Mutational analysis of a nanobody designed against a WYL domain-containing protein

A tryptophan on a helix marked the site that a 125-residue nanobody was modelled to occupy on its target, a WYL domain-containing protein from Oscillospiraceae. All structures and binding changes described here were computed, not measured.

Target sequence: MEHEYSKREVCSPQIPQKELKFDDYFSTDIIHLKAIFPKSEKYRLIEEFGIDCYYVTDDGNLLFEWDFASYSNMQSWVFSFGDKVIVLEPLKLCKNRKQQAENIAKKETEYDI

Starting nanobody: QVQLVESGGGSVQAGGSLRLSCAASGSVFILFFMGWFRQAPGKEREGVAALRVGSDGTYYADSVKGRFTVSLDNAKNTVYLQMNSLKPEDTALYYCAATTRKTDDVLDPSKYAYWGQGTQVTVSA

The two are predicted to dock like this:
């Protein structure tokens, strides 16, 4: 019984990824962000991270990848983009963002109708 | 872009204590390690102590273990170096430094991208 690929959990499973689970115990606390940014955010990304933080996708968007030391720092920074960013990894961030968006929408309906 | 500003240096007699501070500003969300380095006259810069931002991981040079403690105040983005039982050989210019990438050589100054201007520590016999 062999799983052809072990893949990191992703927010969109349309593109399978190989997960490196055999040698990740040293990197279990590495927080890898993979996300799609619109082209309009290019210079903000370069200013903060340098030119090697993204690839240009076929549709002209930016596929960003970076290893963060702090989950909370990564999360706060990603949230500052609002709905402009599409998070692909980590799945925890995707779930947190979805839950927070649902909570915000619910609260706005409950209190300001 | 990250700026680092050290403070807390000074003169003290052997056996005394000092606490150094390093305030980080700018794009602090990308920092991976923050640490302290020192350079005595005529010597190469050496790693003293460092920590990983957002975790309990700390790293110390053998010469300071048990005497120095590195810590981080996340709310202020400020790293501290508590120096106890100071010796004349601790006399040096102390630098705060930070990197934005993981490294296995946490006390290697060549791995650090951001540096403060340094604060002098002088320990008299």
């Amino acid at each position: 019984m062999e799983h052809e690929y072990s893949k990191r959990e992703v927010c969109s499973p349309q593109i399978p990824q190989k997960e490196l689970k055999f040698d990740d115990y040293f990197s279990t606390d590495i927080i890898h962000l993979k996300a799609i940014f619109p082209k309009s955010e290019k210079y903000r990304l370069i200013e903060e991270f340098g030119i090697d933080c993204y690839y240009v996708t076929d549709d002209g968007n930016l596929l960003f990848e970076w290893d963060f030391a702090s989950y909370s720092n990564m999360q706060s920074w990603v949230f500052s983009f609002g709905d402009k960013v599409i998070v692909l990894e980590p799945l925890k961030l995707c779930k947190n963002r979805k839950q927070q968006a649902e909570n915000i929408a619910k609260k706005e309906t409950e209190y300001d109708i | 872009q990250v700026q680092l500003v050290e403070s807390g240096g000074g003169s003290v007699q052997a056996g005394g204590s000092l606490r150094l501070s390093c305030a980080a500003s700018g794009s602090v969300f990308i920092l991976f390690f923050m640490g302290w380095f020192r350079q005595a006259p005529g010597k190469e810069r050496e790693g003293v102590a460092a920590l990983r931002v957002g975790s309990d991981g700390t790293y110390y040079a053998d010469s300071v273990k048990g005497r120095f403690t590195v810590s981080l105040d996340n709310a202020k983005n400020t790293v501290y170096l508590q120096m106890n039982s100071l010796k004349p050989e601790d006399t040096a210019l102390y630098y705060c430094a930070a990197t934005t990438r993981k490294t296995d050589d946490v006390l290697d100054p060549s791995k650090y991208a951001y540096w403060g201007q340094g604060t002098q520590v002088t320990v008299s016999a």

Residues were numbered sequentially along each chain, not by an antibody scheme. Initially, CDR1 lay against that tryptophan, W77, and target E48, F49, F68, A69 and N73. CDR2 reached target D29 and A69, while CDR3 met target I30 and W66.

1. I30→T changed a CDR1 isoleucine that rested on target F49. The mutation was predicted to be favorable and was carried forward. The pose shifted: threonine touched target F49 and W77, binder F32 gained target I30 and D67, and binder F29 exchanged target E48 and F49 for S76. An uncharged polar side chain may have suited this boundary between aromatic and acidic residues.

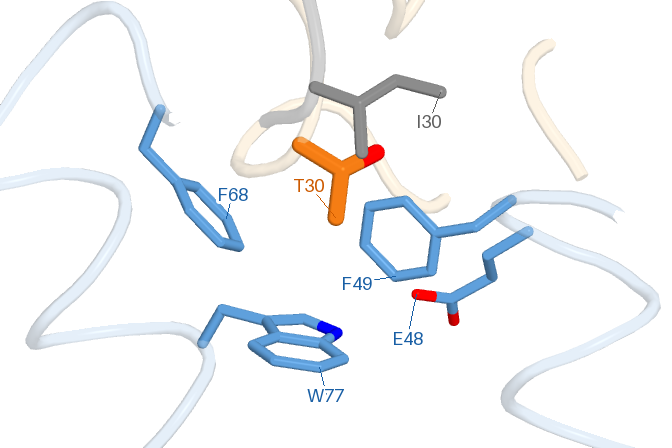
Binder I30→T, with the old side chain in gray, the new one in orange, and target E48, F49, F68 and W77 in blue. Only one of the repeated predictions is pictured each time, with dashes for its possible hydrogen bonds; the description keeps to bonds found in a majority of the models.

2. T30→I/F32→T/G54→R/R101→F combined a reversion at position 30 with mutations in each CDR. Binder F32 had lain against target I30, D67, F68 and A69, and G54 had grazed S70. Binder R101 had formed a salt bridge with target D52, hydrogen-bonded to the F49 backbone and leaned on W66. Predicted affinity worsened sharply. No reliable pose emerged, possibly because both aromatic packing and a charge pair were removed.

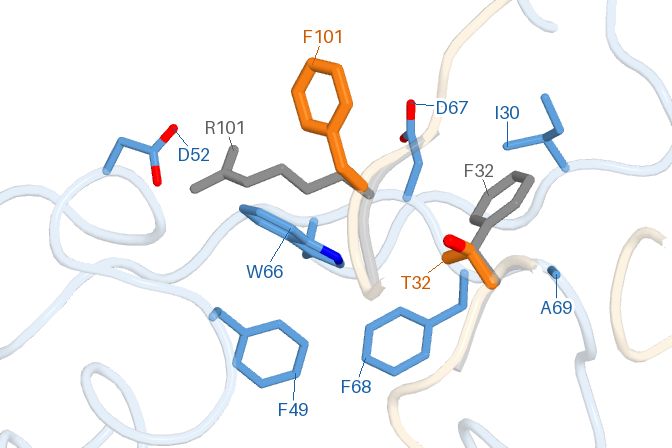
F32→T and R101→F overlaid on the earlier pose, near target I30, D52, W66 and F68.

3. G57→D placed an acid at a CDR2 position with no persistent target contact. It left the computed stability of the complex about unchanged and was not retained. The aspartate only brushed target T28, probably too lightly to matter in this pose.

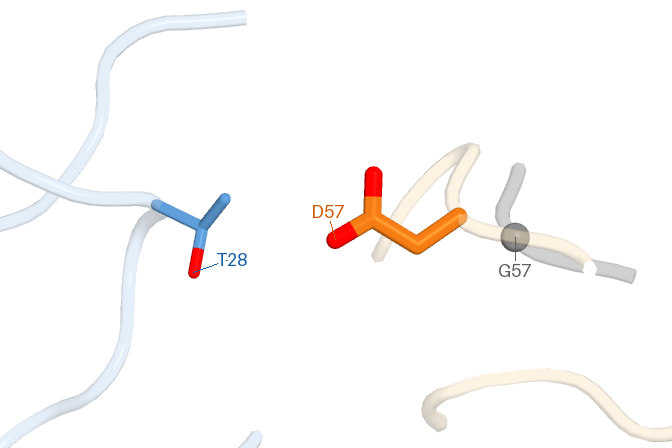
G57→D beside target T28.

4. F29→Y/F32→T/T100→S/Y114→M altered CDR1 and CDR3. Besides F32, it replaced F29, which lay on target N73, S76 and W77, and Y114, which skimmed target E47 and E48. Binder T100 had touched target F49 and hydrogen-bonded through its own backbone to W66. Predicted binding was far worse than that of the best design so far. The nanobody could not be placed with confidence, and no single mutation could be blamed.

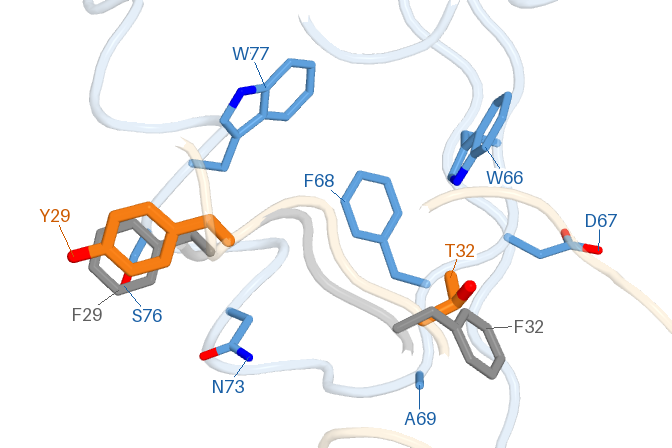
F29→Y and F32→T with target F68, A69, N73 and W77.

5. F32→L/G54→Y/T100→N/Y114→D changed the residues lying on target F68 and F49 and those bordering target S70 and E48. The variant was predicted to perform far worse than the best design so far. Its pose was uncertain. Leucine may have been a poor substitute for a flat ring, and the aspartate may have been repelled by target E47 and E48.

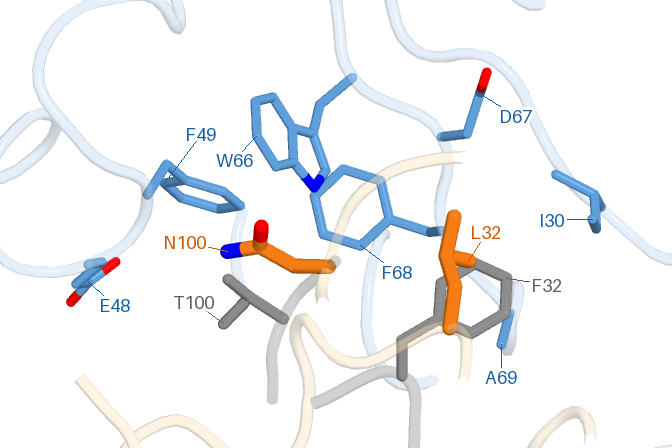
F32→L and T100→N with target I30, F49, W66 and F68.

6. F29→S/F32→R/G54→K/T100→E put polar or charged side chains at positions facing target W77, F68, S70 and F49, respectively. For modelled binding, the combination was strongly detrimental. No dependable complex was obtained. Burying charges against a largely aromatic surface would plausibly have cost more than it returned.

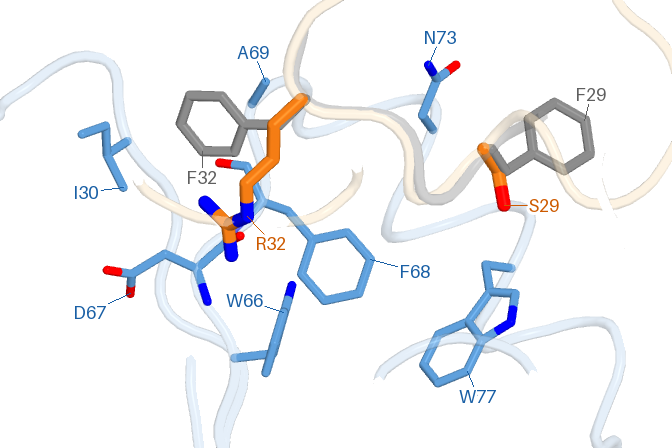
F32→R and F29→S superimposed on the earlier pose, with target I30, F68, N73 and W77.

7. V28→P/F29→I/F32→P/G54→T replaced the same CDR1 phenylalanines, along with V28 and G54, which lightly touched target N73 and S70. The prediction was highly unfavorable. The binding mode was unresolved; beyond the loss of the rings, the prolines may have distorted CDR1 by restricting its backbone.

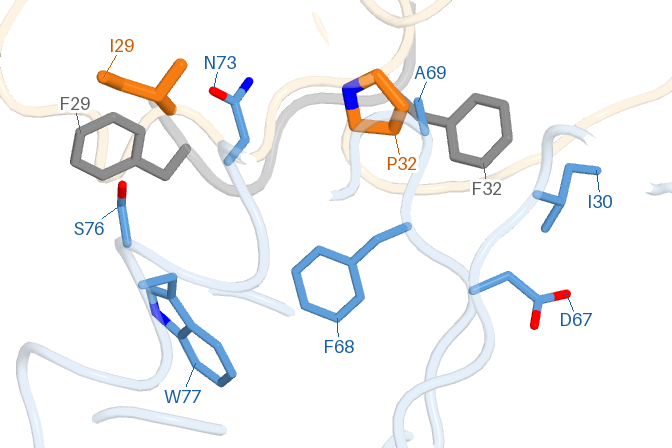
F29→I and F32→P laid onto the earlier pose, with target F68, A69, N73 and W77.

8. F29→M/F32→L/T100→R/K102→Q kept the CDR1 positions hydrophobic, put a charge next to target F49 and replaced K102, which had touched target I30 and formed a salt bridge with D67. Computed affinity fell steeply. No trustworthy contacts could be assigned, although neutral glutamine could not have preserved the salt bridge.

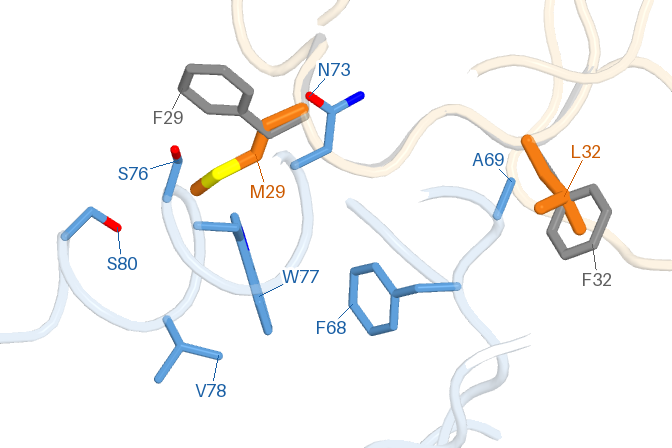
F29→M and F32→L overlaid on the earlier pose, with target F68, N73, S76 and W77.

9. S27→V/V28→I/F29→Y/F32→E was confined to CDR1, where S27 had hydrogen-bonded to target E48 and the others faced the surface around target N73 and F68. It was predicted to destabilize the complex greatly, and no clear pose was found. Every large loss up to this point had involved replacing F32, which suggested a need for that ring without isolating it.

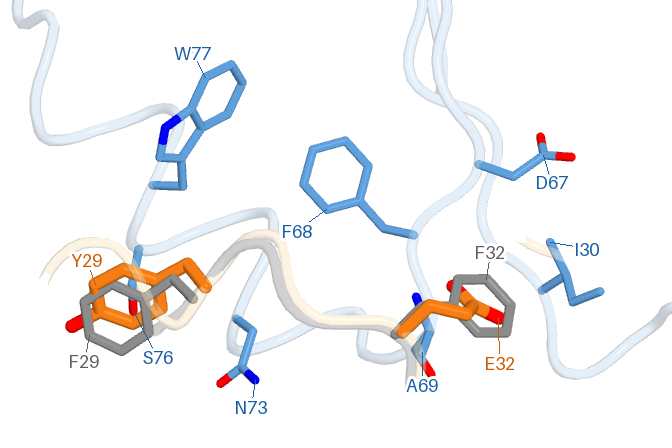
F29→Y and F32→E superimposed on the earlier pose, with target D67, F68, N73 and W77.

10. F29→L alone changed the residue lying on target N73, S76 and W77. Predicted binding was better than that of the best design so far, and the mutation was kept. Leucine touched the same residues, so the contacts did not explain the gain. A smaller, more flexible side chain may have fitted the helix more comfortably.

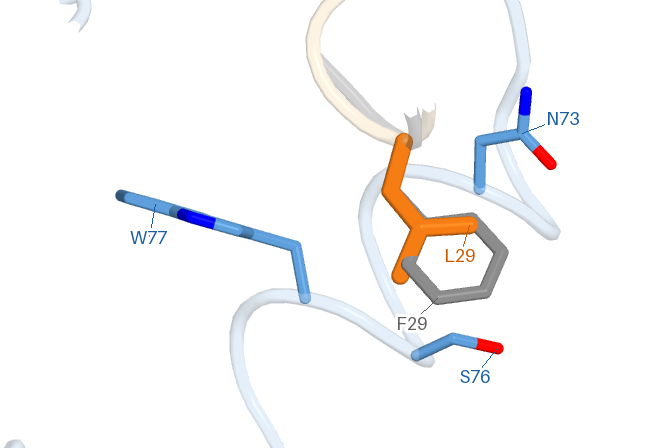
F29→L against target N73, S76 and W77.

11. K102→R conserved the charge of the CDR3 lysine that met target I30 and paired with D67. In the model, this variant performed far worse than the best design so far. Arginine only grazed those residues, and the salt bridge disappeared. The pose shifted, moving binder L29 toward target E48, F49 and F68 and breaking the hydrogen bonds of binder Q1 and S27 to target E47 and E48. The bulkier guanidinium group apparently fitted poorly in this background.

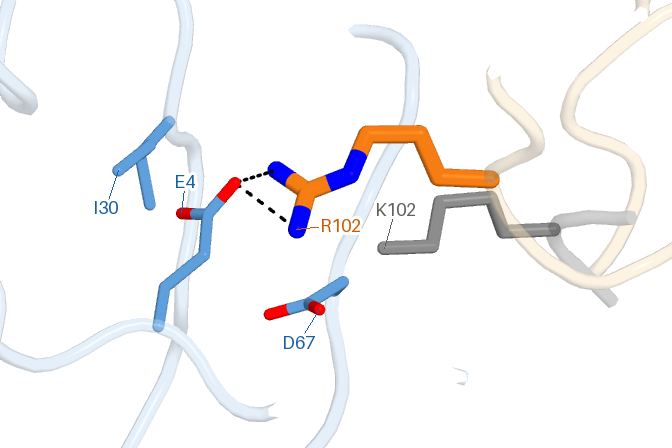
K102→R with target E4, I30 and D67.

12. D56→T/T100→P/K102→R/A113→K joined the same arginine to three other mutations. D56 and A113 had made no lasting target contact, whereas T100 had touched target F49, W66 and the backbone of E48. For predicted binding the set was beneficial, and all four were carried forward. R102 now held the salt bridge to target D67, P100 preserved the contacts with F49 and W66, and K113 hydrogen-bonded to the backbone of target E47 and E48. Binder S27 lost its bond to E48. Proline may have stiffened CDR3, or lysine anchored it, in a shape that accommodated arginine.

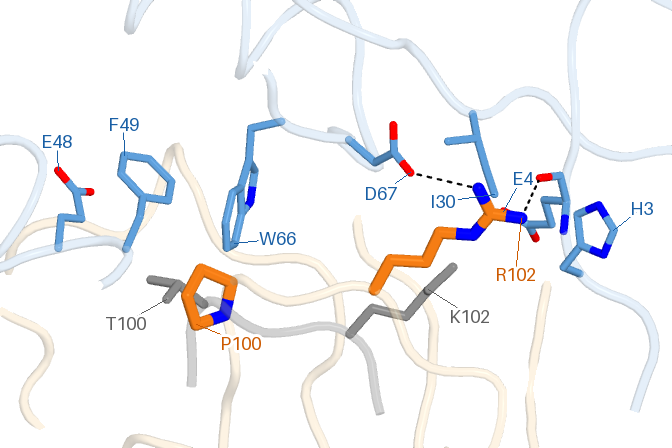
T100→P and K102→R with target I30, F49, W66 and D67.

13. L29→F/T30→V/F32→L/R101→G restored phenylalanine at position 29 and replaced the side chains on target F68 and D52. It also changed T30, which by then hydrogen-bonded to target E48 and nestled against F49, F68 and W77. The computed effect was very unfavorable. No pose was convincing; the loss of a hydroxyl, the F32 ring and a salt bridge could each have contributed.

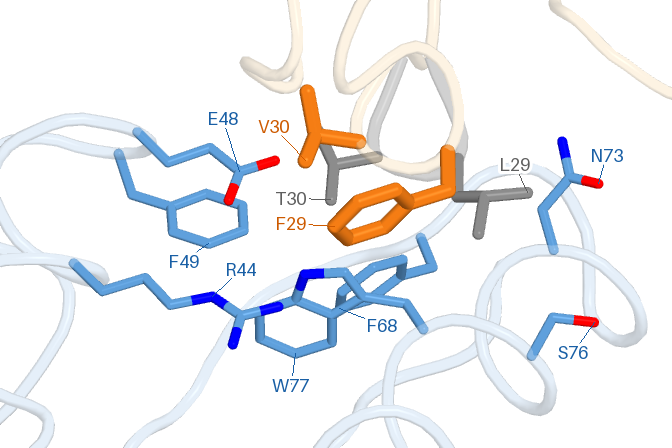
L29→F and T30→V laid onto the earlier pose, with target E48, F49, N73 and W77.

14. T30→D alone changed the threonine between target E48 and the aromatic cluster of F49, F68 and W77. Predicted affinity dropped severely. The nanobody had no well-defined placement, probably because a carboxylate would have been partly buried among rings and next to another acid.

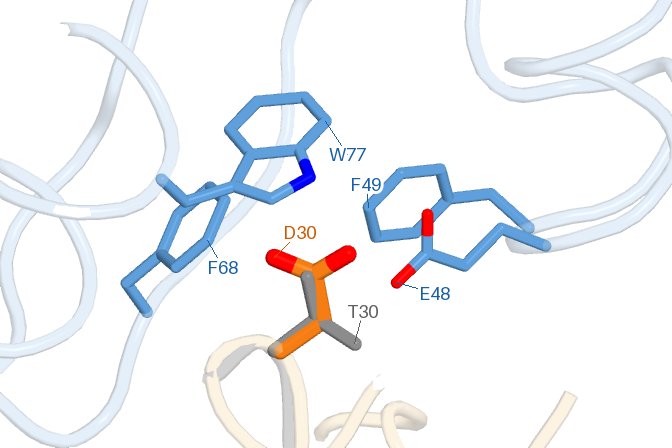
T30→D overlaid on the earlier pose, with target E48, F49, F68 and W77.

15. R52→I/S55→G/G57→D/V106→A mainly altered CDR2. Of these residues, only R52 had steadily engaged the target, hydrogen-bonding to the backbone of D29 and A69 and resting on I30 and A69. The set was predicted to stabilize the complex and was retained. In a shifted pose, I52 lay on target F26 and T28, D57 hydrogen-bonded to target S27 and T28, and G55 grazed T28. In CDR3, A106 touched target Y25 and bonded to it through its own backbone. Binder F32 and F33 also gained target F26, and Y59 bonded to the Y25 backbone. Engaging this target loop probably drove the gain, with the shift giving D57 partners it had lacked in variant 3.

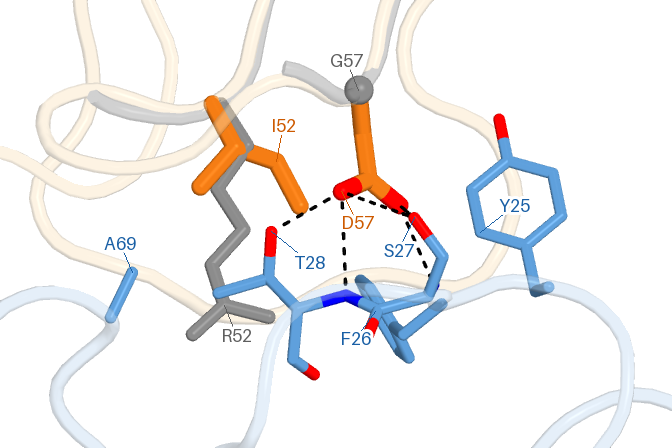
R52→I and G57→D with target Y25, F26, S27, T28 and A69, the old binder laid onto the new pose.

16. L29→Q/T30→Y/K113→N/Y114→N changed the CDR1 pair on target W77, together with K113, bonded to the backbone of target E47 and E48, and Y114, bonded to E48. Predicted binding was on par with that of the best design so far, and the variant was not adopted. Q29 kept leucine's partners, while Y30 stayed on target E48, F49 and W77 without threonine's hydrogen bond. N113 held only the E48 backbone, and N114 lost contact. Binder I52 and D57 let go of target T28. New packing of binder P100 on target W66 and of D104 on Y25 may have offset these losses.

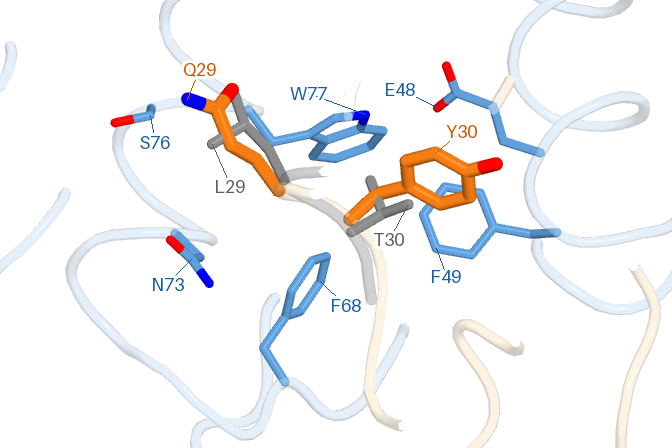
T30→Y and L29→Q with target E48, F49, N73, S76 and W77.

The best design overall was variant 15, predicted to bind far better than the starting nanobody, with a confidently modelled interface. It carried F29→L/I30→T/R52→I/S55→G/D56→T/G57→D/T100→P/K102→R/V106→A/A113→K.

Final sequence: QVQLVESGGGSVQAGGSLRLSCAASGSVLTLFFMGWFRQAPGKEREGVAALIVGGTDTYYADSVKGRFTVSLDNAKNTVYLQMNSLKPEDTALYYCAATPRRTDDALDPSKYKYWGQGTQVTVSA

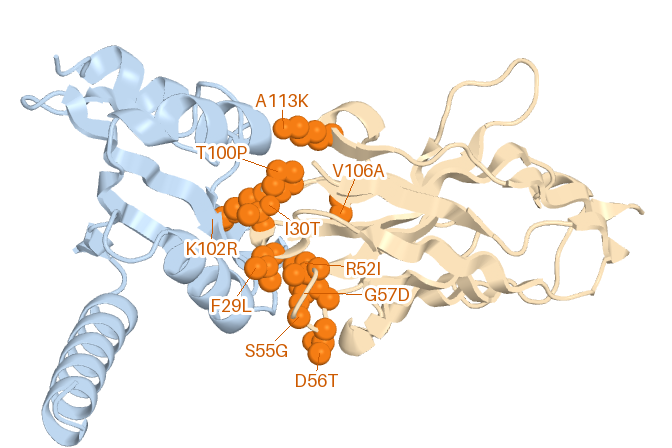
The final complex, with the target in pale blue, the binder in pale orange and side chains that differ from the start as orange spheres.

The predictions favored a binder whose CDR1 covered the target's aromatic surface. At position 29, leucine was preferred to phenylalanine against target W77. At position 30, threonine was preferred to isoleucine and, by far, to aspartate, pointing to an uncharged polar side chain. Glutamine at 29 and tyrosine at 30 were tolerated in one combination. Phenylalanine at 32, spanning target F26, I30 and F68, appeared important, although it was never mutated alone.

Around this core, the predictions favored basic CDR3 residues facing the target's acidic rim: R101 at D52, lysine or arginine at 102 against D67, and K113 at the backbone of E47 and E48. Binder P100 sat on target F49. They also favored covering the target loop from Y25 to T28 with a hydrophobic residue at 52, a hydrogen-bond acceptor at 57 and a small residue at 106, which helped as a group. They argued against replacing F32, placing an acid at position 30, or assuming that a conservative exchange such as K102→R would behave alike in every background.